# Designing a nanobody against gamma-glutamylcyclotransferase

The target is gamma-glutamylcyclotransferase from a Vulcanimicrobiota bacterium.

Target sequence: MAASSAAFVDSVFVYGLLKRGFSLHHHMAQGVFAGTATVQGALCSVGQYPGLVEGAGMVRGEVYRFADIAIALEVLDEIEEYDPSNPEQSEFVRRVRPATFDADKRVVQAWCYVYNRDTKGLAPIKPGVWEQPSP

Starting nanobody, numbered sequentially like the target: QVQLQESGGGLVQPGGSLRLSCAASGFTSSNRLMRWYRQAPGEEREFVAFILKSGSTTNYADSVKGRFTISRDNGKNTLYLQMNSLKPEDTAVYFCVAPEPKKWDSWGQGTQVTVSS

This is the structural model for those sequences.
């Protein structure tokens, strides 16, 4: 058996509709919840969902670990509308970012879907957390 | 608007086979993963299988692995579930499901499968 020696990132950081309690969370069913965490950056409101962009702040979310990360990313790419054969035309693109767990401050590398469109005119989301609308 | 219509359910004896179909319409793109879920009387809906848009990648719940096969015909916008070696615990309403990207999932009305024991 020939095995690849390349290191693979098997964790995914989610900050929007894939989080627990949000409308698309069931797409994370094949992953194992690893904990709440932060990544460096900022959130912008992209209508009914957030977009992660570059920034000096902290974005709060959740890390999931997948036994078969390749299958997981194929699923999530379809959900996030990322086309790896045409990344420049994708609304979101996949990037690896360090994620810091809230509980023990341990850092893991995790896949994140980063907003890939012009942010001019988009409202910032402070404090970097996407929450359900309150009445 | 995506519309999903399941068919092919029925009454079958243990050990028998059924093939479910799900006709999909209203897609503006063929870029959709598809899933089967089922709901037994008094139970919550449970995942059965998924297939990616190309048909090249599939996944199954442990309870059906080796007995059920998901497939699709993108030319006909149709999703299939071949169910073999059926057991009484497979009795349920079976639903096909397609996501609306960044929004919600669309669900069919379901088709009843009854495995008599």

Every structure and binding outcome here is predicted by computation rather than measured.

## Round 1: D105E

Does D105E weaken or strengthen predicted binding?

Result: It strengthens it. The starting nanobody has no reliable docking position, whereas Glu105 in CDR3 rests against target Leu24 and His26 and hydrogen-bonds to His26 and His27. The extra methylene probably brings its carboxylate within reach of the histidines. This variant becomes the current lead.

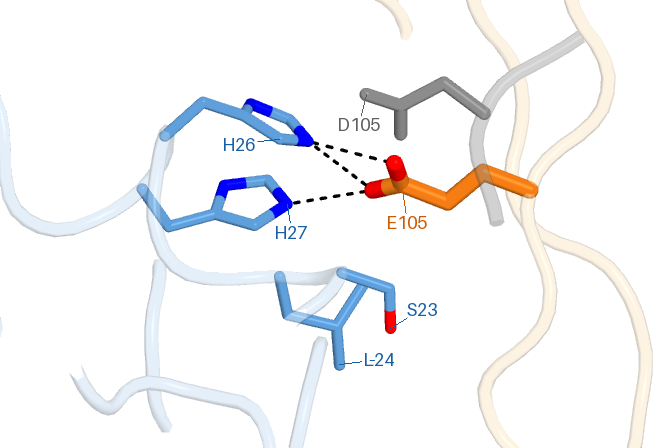
D105E beside target Leu24, His26 and His27, with the old side chain gray, the new one orange and target residues blue. These views use one predicted model apiece and draw its polar contacts as dashes; only those that persist from model to model count as bonds in the text.

## Round 2: K53Y + K102M + E105V

Is predicted binding impaired by K53Y + K102M + E105V?

Result: Yes, severely, and no dependable pose remains. The mutations remove CDR2 Lys53's salt bridge to target Glu78, replace CDR3 Lys102, which grazed target Tyr49, and install a Val105 whose side chain cannot hydrogen-bond. Their effects cannot be separated, and all are dropped.

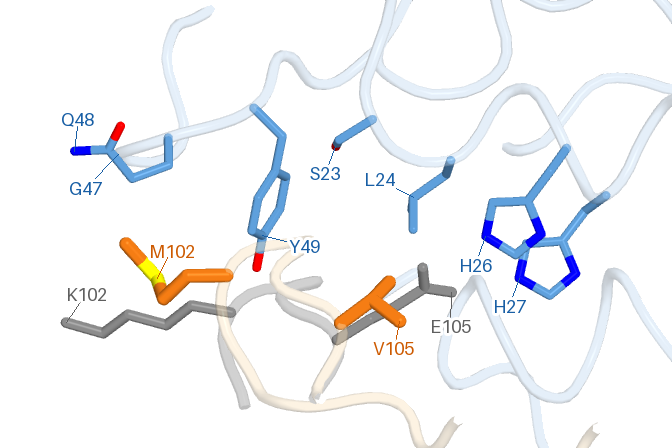
E105V and K102M laid onto the earlier pose, near target His26, His27 and Tyr49.

## Round 3: R32L + L52R + K102N

Is R32L + L52R + K102N expected to harm or help the complex?

Result: It is very harmful in the model, and is discarded. Arg32 in CDR1 had formed salt bridges with target Glu78 and Glu81, which leucine cannot do. CDR2 Leu52 had leaned on target Glu74, while Lys102 made little contact. The variant docks too uncertainly to show what the replacements do.

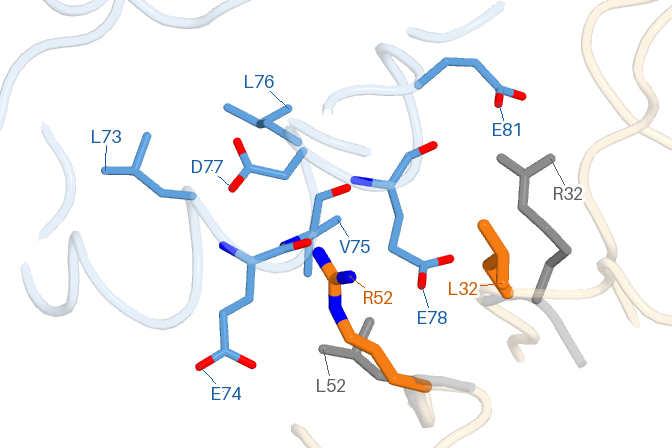
L52R and R32L laid onto the earlier pose, near target Glu74, Glu78 and Glu81.

## Round 4: F50L + K53R + K103R

Can F50L + K53R + K103R be introduced without losing binding?

Result: Yes, predicted binding holds about steady. In CDR3, Arg103 retains lysine's salt bridge to target Glu80 and adds a hydrogen bond to the Ile79 backbone. In CDR2, Leu50 keeps target Val75 but loses Ile71, and Arg53 lets go of Glu78. Binder Arg32 also loses its bridge to Glu81. Gains and losses may cancel, and the current lead stays.

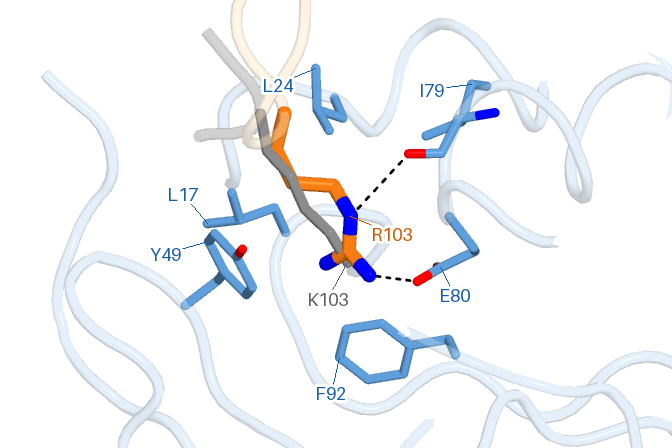
K103R among target Leu17, Leu24, Tyr49, Ile79, Glu80 and Phe92.

## Round 5: E105R

Is the E105R variant predicted to bind more tightly than the current lead?

Result: No, far less tightly, with no credible pose. A long cation replaces the carboxylate that bonded to target His26 and His27, suggesting that this site prefers a hydrogen-bond acceptor. Glu105 stays.

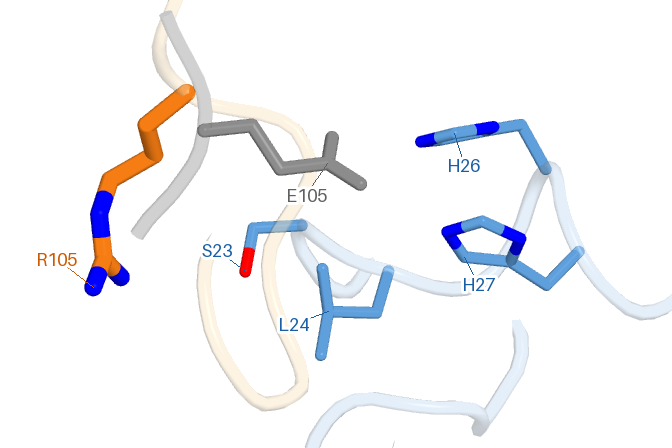
E105R laid onto the earlier pose, beside target Leu24, His26 and His27.

## Round 6: L52I + E105D

Does L52I + E105D weaken or strengthen modelled binding?

Result: It weakens it, and docking becomes uncertain. Ile52 changes the branching of a side chain that touched target Glu74, while Asp105 reverses round 1. That reversal alone could explain the decline, so charge without reach seems insufficient at 105. Neither is kept.

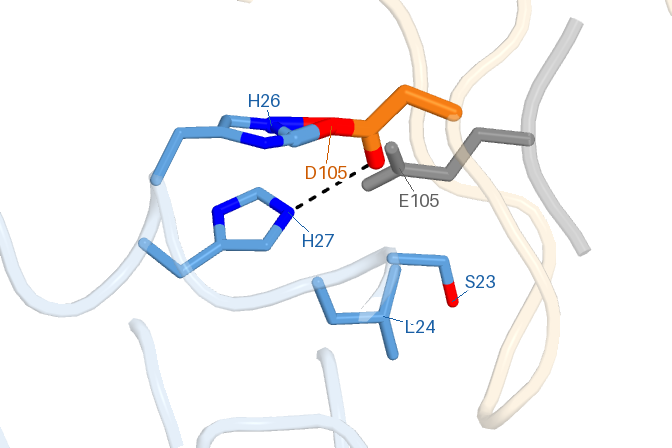
E105D near target Leu24, His26 and His27.

## Round 7: P99L

Is predicted binding impaired by P99L?

Result: Not at all; it is enhanced. Pro99 in CDR3 had no lasting target contact, but leucine reaches target Ile79, plausibly burying more hydrophobic surface. The backbone of binder Lys53 gains a hydrogen bond to target Glu78, while Arg32 loses its bond to that residue's backbone. Leu99 joins the current lead.

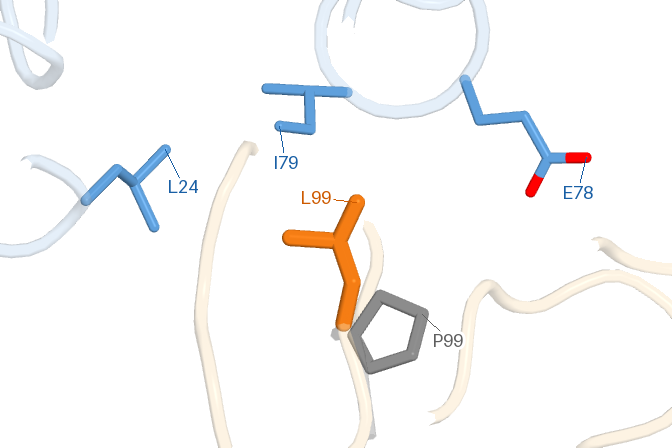
P99L near target Leu24, Glu78 and Ile79.

## Round 8: K53T + T57N + K103R

Is K53T + T57N + K103R harmful or helpful to the modelled complex?

Result: Harmful. Thr53 bonds to target Glu78, and Arg103 adds a salt bridge to target Glu91, but CDR2 Asn57 loses threonine's hydrogen bond to target Glu74. That loss is a plausible cause, though it is not tested alone. The set is rejected.

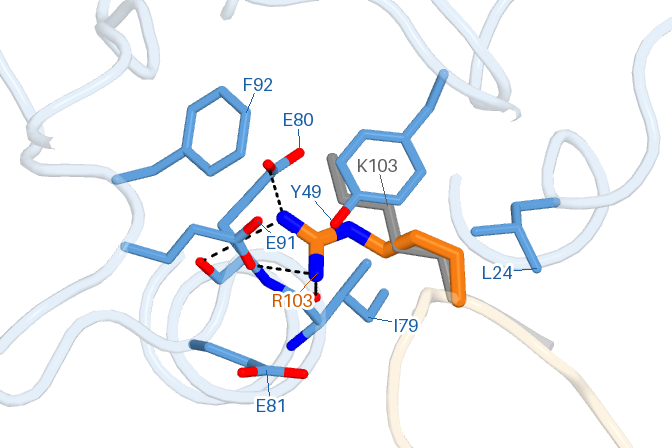
K103R among target Tyr49, Ile79, Glu80, Glu91 and Phe92.

## Round 9: S54K + E100L + K102R

Can S54K + E100L + K102R be added without sacrificing binding?

Result: Yes, binding is expected to improve. CDR2 position 54, previously unengaged, now bonds through its backbone to target Glu78. Arg102 lies against target Tyr49, which lysine only brushed. Neither residue at CDR3 position 100 makes steady contact, although removing its negative charge may suit this acidic surface. All three carry forward, sharing the credit.

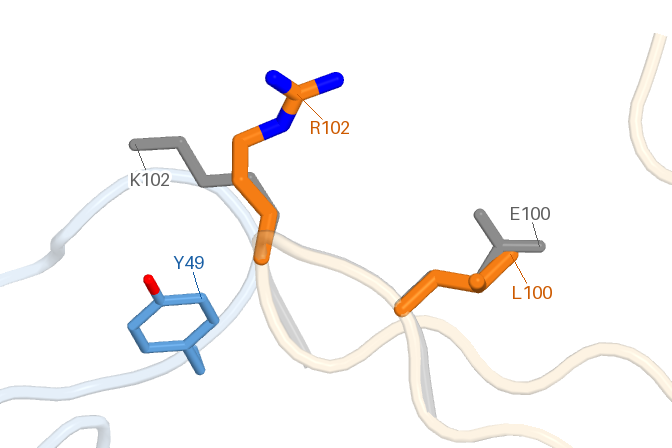
K102R and E100L, with target Tyr49.

## Round 10: K53H

Does K53H give tighter predicted binding than the current lead?

Result: No, it is about as tight. His53 preserves lysine's packing and backbone hydrogen bond with target Glu78 and adds a side-chain bond, without evident benefit. A full positive charge appears dispensable here. Lys53 stays.

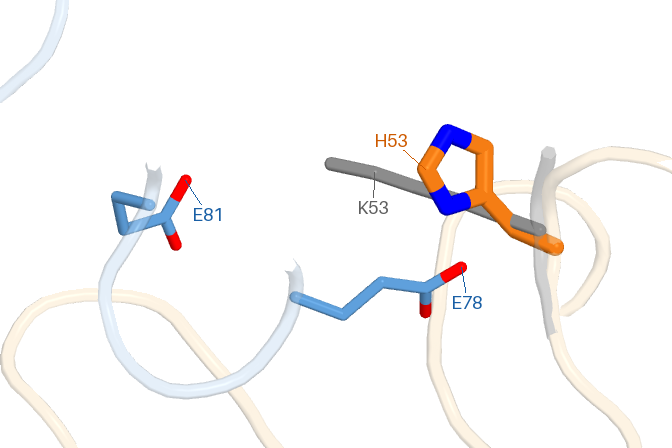
K53H beside target Glu78 and Glu81.

## Round 11: L33W + R35K

Does L33W + R35K weaken or strengthen predicted binding?

Result: It weakens it. In CDR1, Trp33 presses on target His27, Val75, Glu78 and Ile79, which leucine merely skimmed, and Lys35 keeps arginine's bond to His27. However, framework Tyr37 loses its hydrogen bonds to target His26, and binder Leu52 leaves Val75. The bulky indole may push neighbouring contacts apart. Both mutations are dropped.

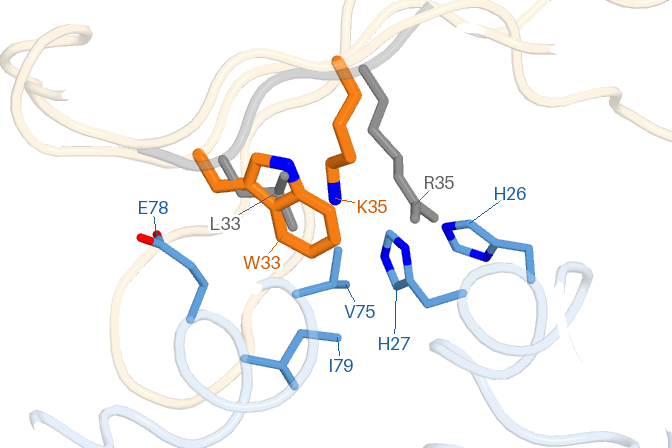
L33W and R35K near target His27, Val75, Glu78 and Ile79.

## Round 12: K53I + G55S

Is modelled binding impaired by K53I + G55S?

Result: No, it is enhanced. Ile53 gives up lysine's contacts with target Glu78, but binder Arg32 now forms a salt bridge there and Leu99 settles against it. In CDR2, Ser55 supplies a hydrogen bond to target Glu74 that glycine lacked. The two acids may be better partnered this way, and the pair enters the current lead.

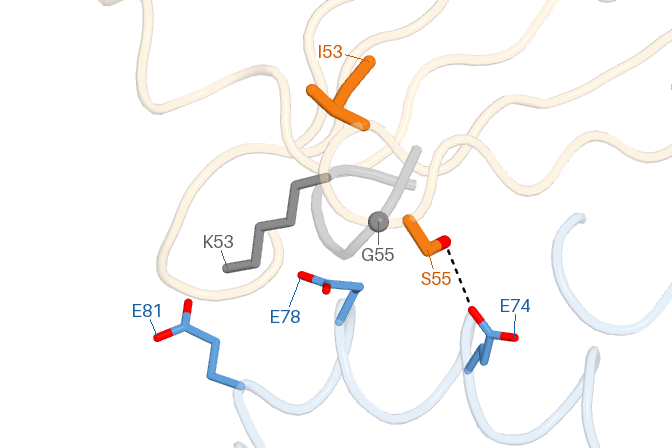
K53I and G55S near target Glu74, Glu78 and Glu81.

## Round 13: N59D + P101I + E105K

Is N59D + P101I + E105K predicted to harm or help the complex?

Result: To harm it greatly. CDR2 Asp59 retains the bond to target Gln30, and CDR3 Ile101, like proline, scarcely meets target Glu81. Lys105 trades both histidine bonds for one to the target Ser23 backbone, and binder Leu99 loses Glu78. Given round 5, Lys105 is the likeliest cause. None is retained.

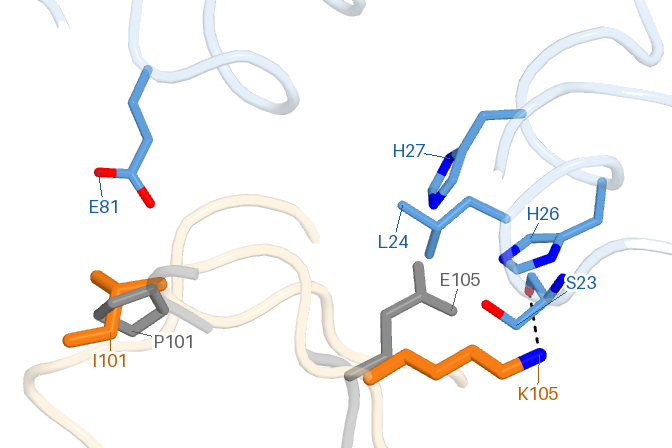
E105K and P101I, with target Ser23, His26, His27 and Glu81.

## Round 14: R32L + L52F + P101T

Can R32L + L52F + P101T be introduced without losing binding?

Result: No, predicted binding drops. Leu32 forfeits the salt bridges to target Glu78 and Glu81. Phe52 extends its packing to Glu78, and Thr101 remains peripheral. Binder Thr57 and Asn59 also lose their bonds to target Glu74 and Gln30. The added packing apparently cannot repay these polar losses, so the current lead stands.

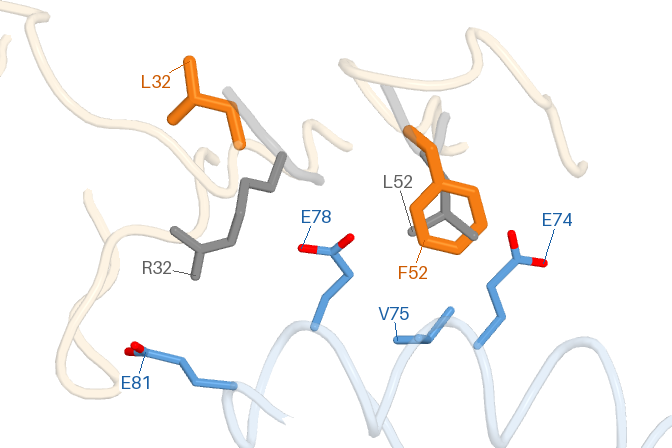
L52F and R32L near target Glu74, Val75, Glu78 and Glu81.

## Round 15: F50Y + S55P

Is the F50Y + S55P variant expected to bind more tightly than the current lead?

Result: No, much less tightly. Tyr50 keeps target Val75 but loses Ile71, and Pro55 touches target Glu74 without bonding to it. Binder Arg32 loses Glu78, and Tyr37 its bond to the target His26 backbone. A hydroxyl on a hydrophobic patch or a stiffened loop could be responsible. Both are discarded.

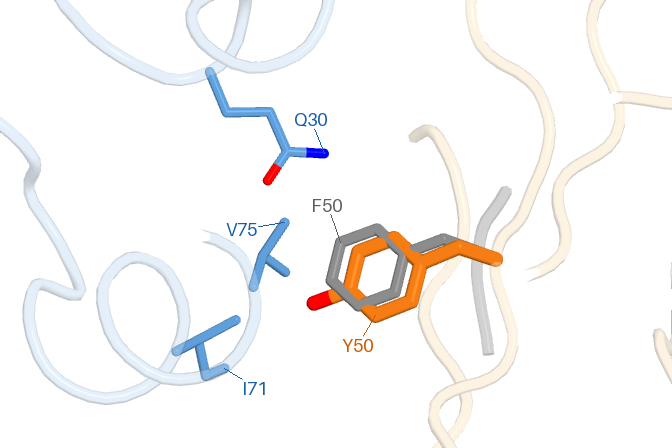
F50Y beside target Gln30, Ile71 and Val75.

## Round 16: K103D

Does K103D weaken or strengthen predicted binding?

Result: It weakens it sharply. Lys103 lay against target Leu17, Leu24, Tyr49 and Phe92 and paired with Glu80. Aspartate retains only Leu24, and is probably both too short for this pocket and repelled by Glu80. Binder Asn59 and Trp107 also lose contacts with target Gln30 and His26, respectively. Lys103 stays.

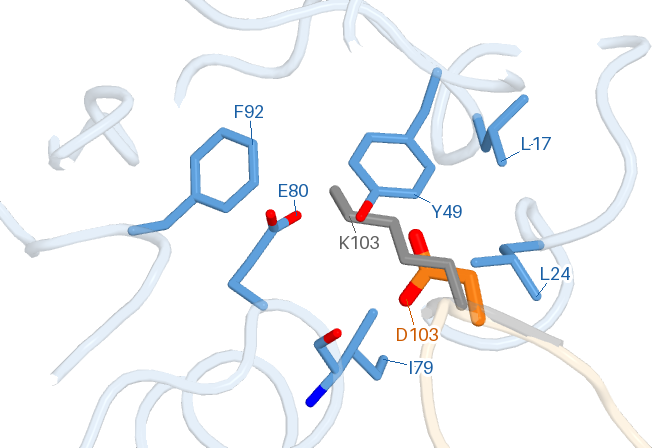
K103D among target Leu17, Leu24, Tyr49, Glu80 and Phe92.

## Round 17: N31I + S56G

Is predicted binding impaired by N31I + S56G?

Result: Not at all; it is greatly enhanced. Neither CDR1 position 31 nor CDR2 position 56 steadily touches the target, before or after. Binder Asn59 gains packing on target Ile71, while Arg32 loses packing on Glu78. These contacts do not explain so large a gain, though altered loop shape might. Both mutations are kept.

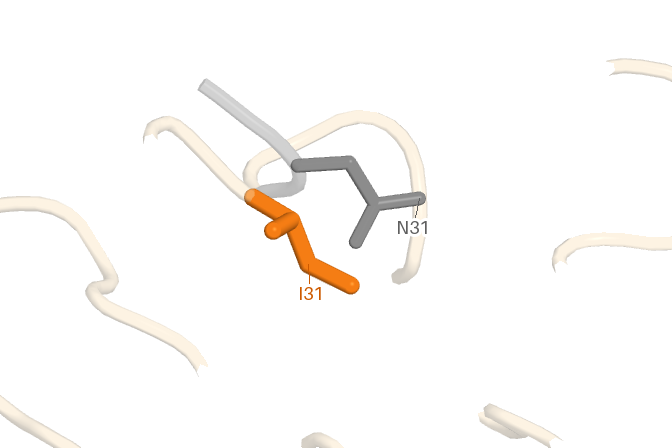
N31I, with no target residue close enough to be drawn.

## What the predictions favor

The best design combines N31I + K53I + S54K + G55S + S56G + P99L + E100L + K102R + D105E. It has a confidently modelled interface and far better predicted binding than the start.

Final sequence: QVQLQESGGGLVQPGGSLRLSCAASGFTSSIRLMRWYRQAPGEEREFVAFILIKSGTTNYADSVKGRFTISRDNGKNTLYLQMNSLKPEDTAVYFCVALLPRKWESWGQGTQVTVSS

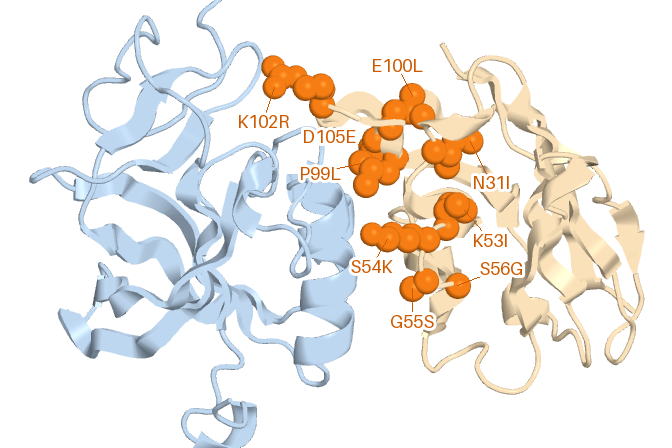
The final complex, with the target pale blue, the binder pale orange and side chains that differ from the start as orange spheres.

At target His26 and His27, the predictions favor a carboxylate with the reach of binder Glu105, supported by Arg35, Tyr37 and Trp107. The pocket around target Tyr49 and Glu80 favors a long cation such as Lys103, with binder Arg102 nearby bonding to Tyr49 and pairing with target Glu91.

Along the target helix from Ile71 to Ile79, the favored binder offers hydrophobic packing from Leu33, Phe50, Leu52 and Leu99, a positive Arg32 for target Glu78, and a Thr57 hydroxyl for target Glu74. Binder Asn59 bonds to target Gln30, while position 53 is comparatively tolerant.

The clearest things to avoid are aspartate or arginine at binder position 105 and aspartate at 103. Leu32, Trp33, Tyr50 and Pro55 also look unfavorable, although each appears only alongside other mutations.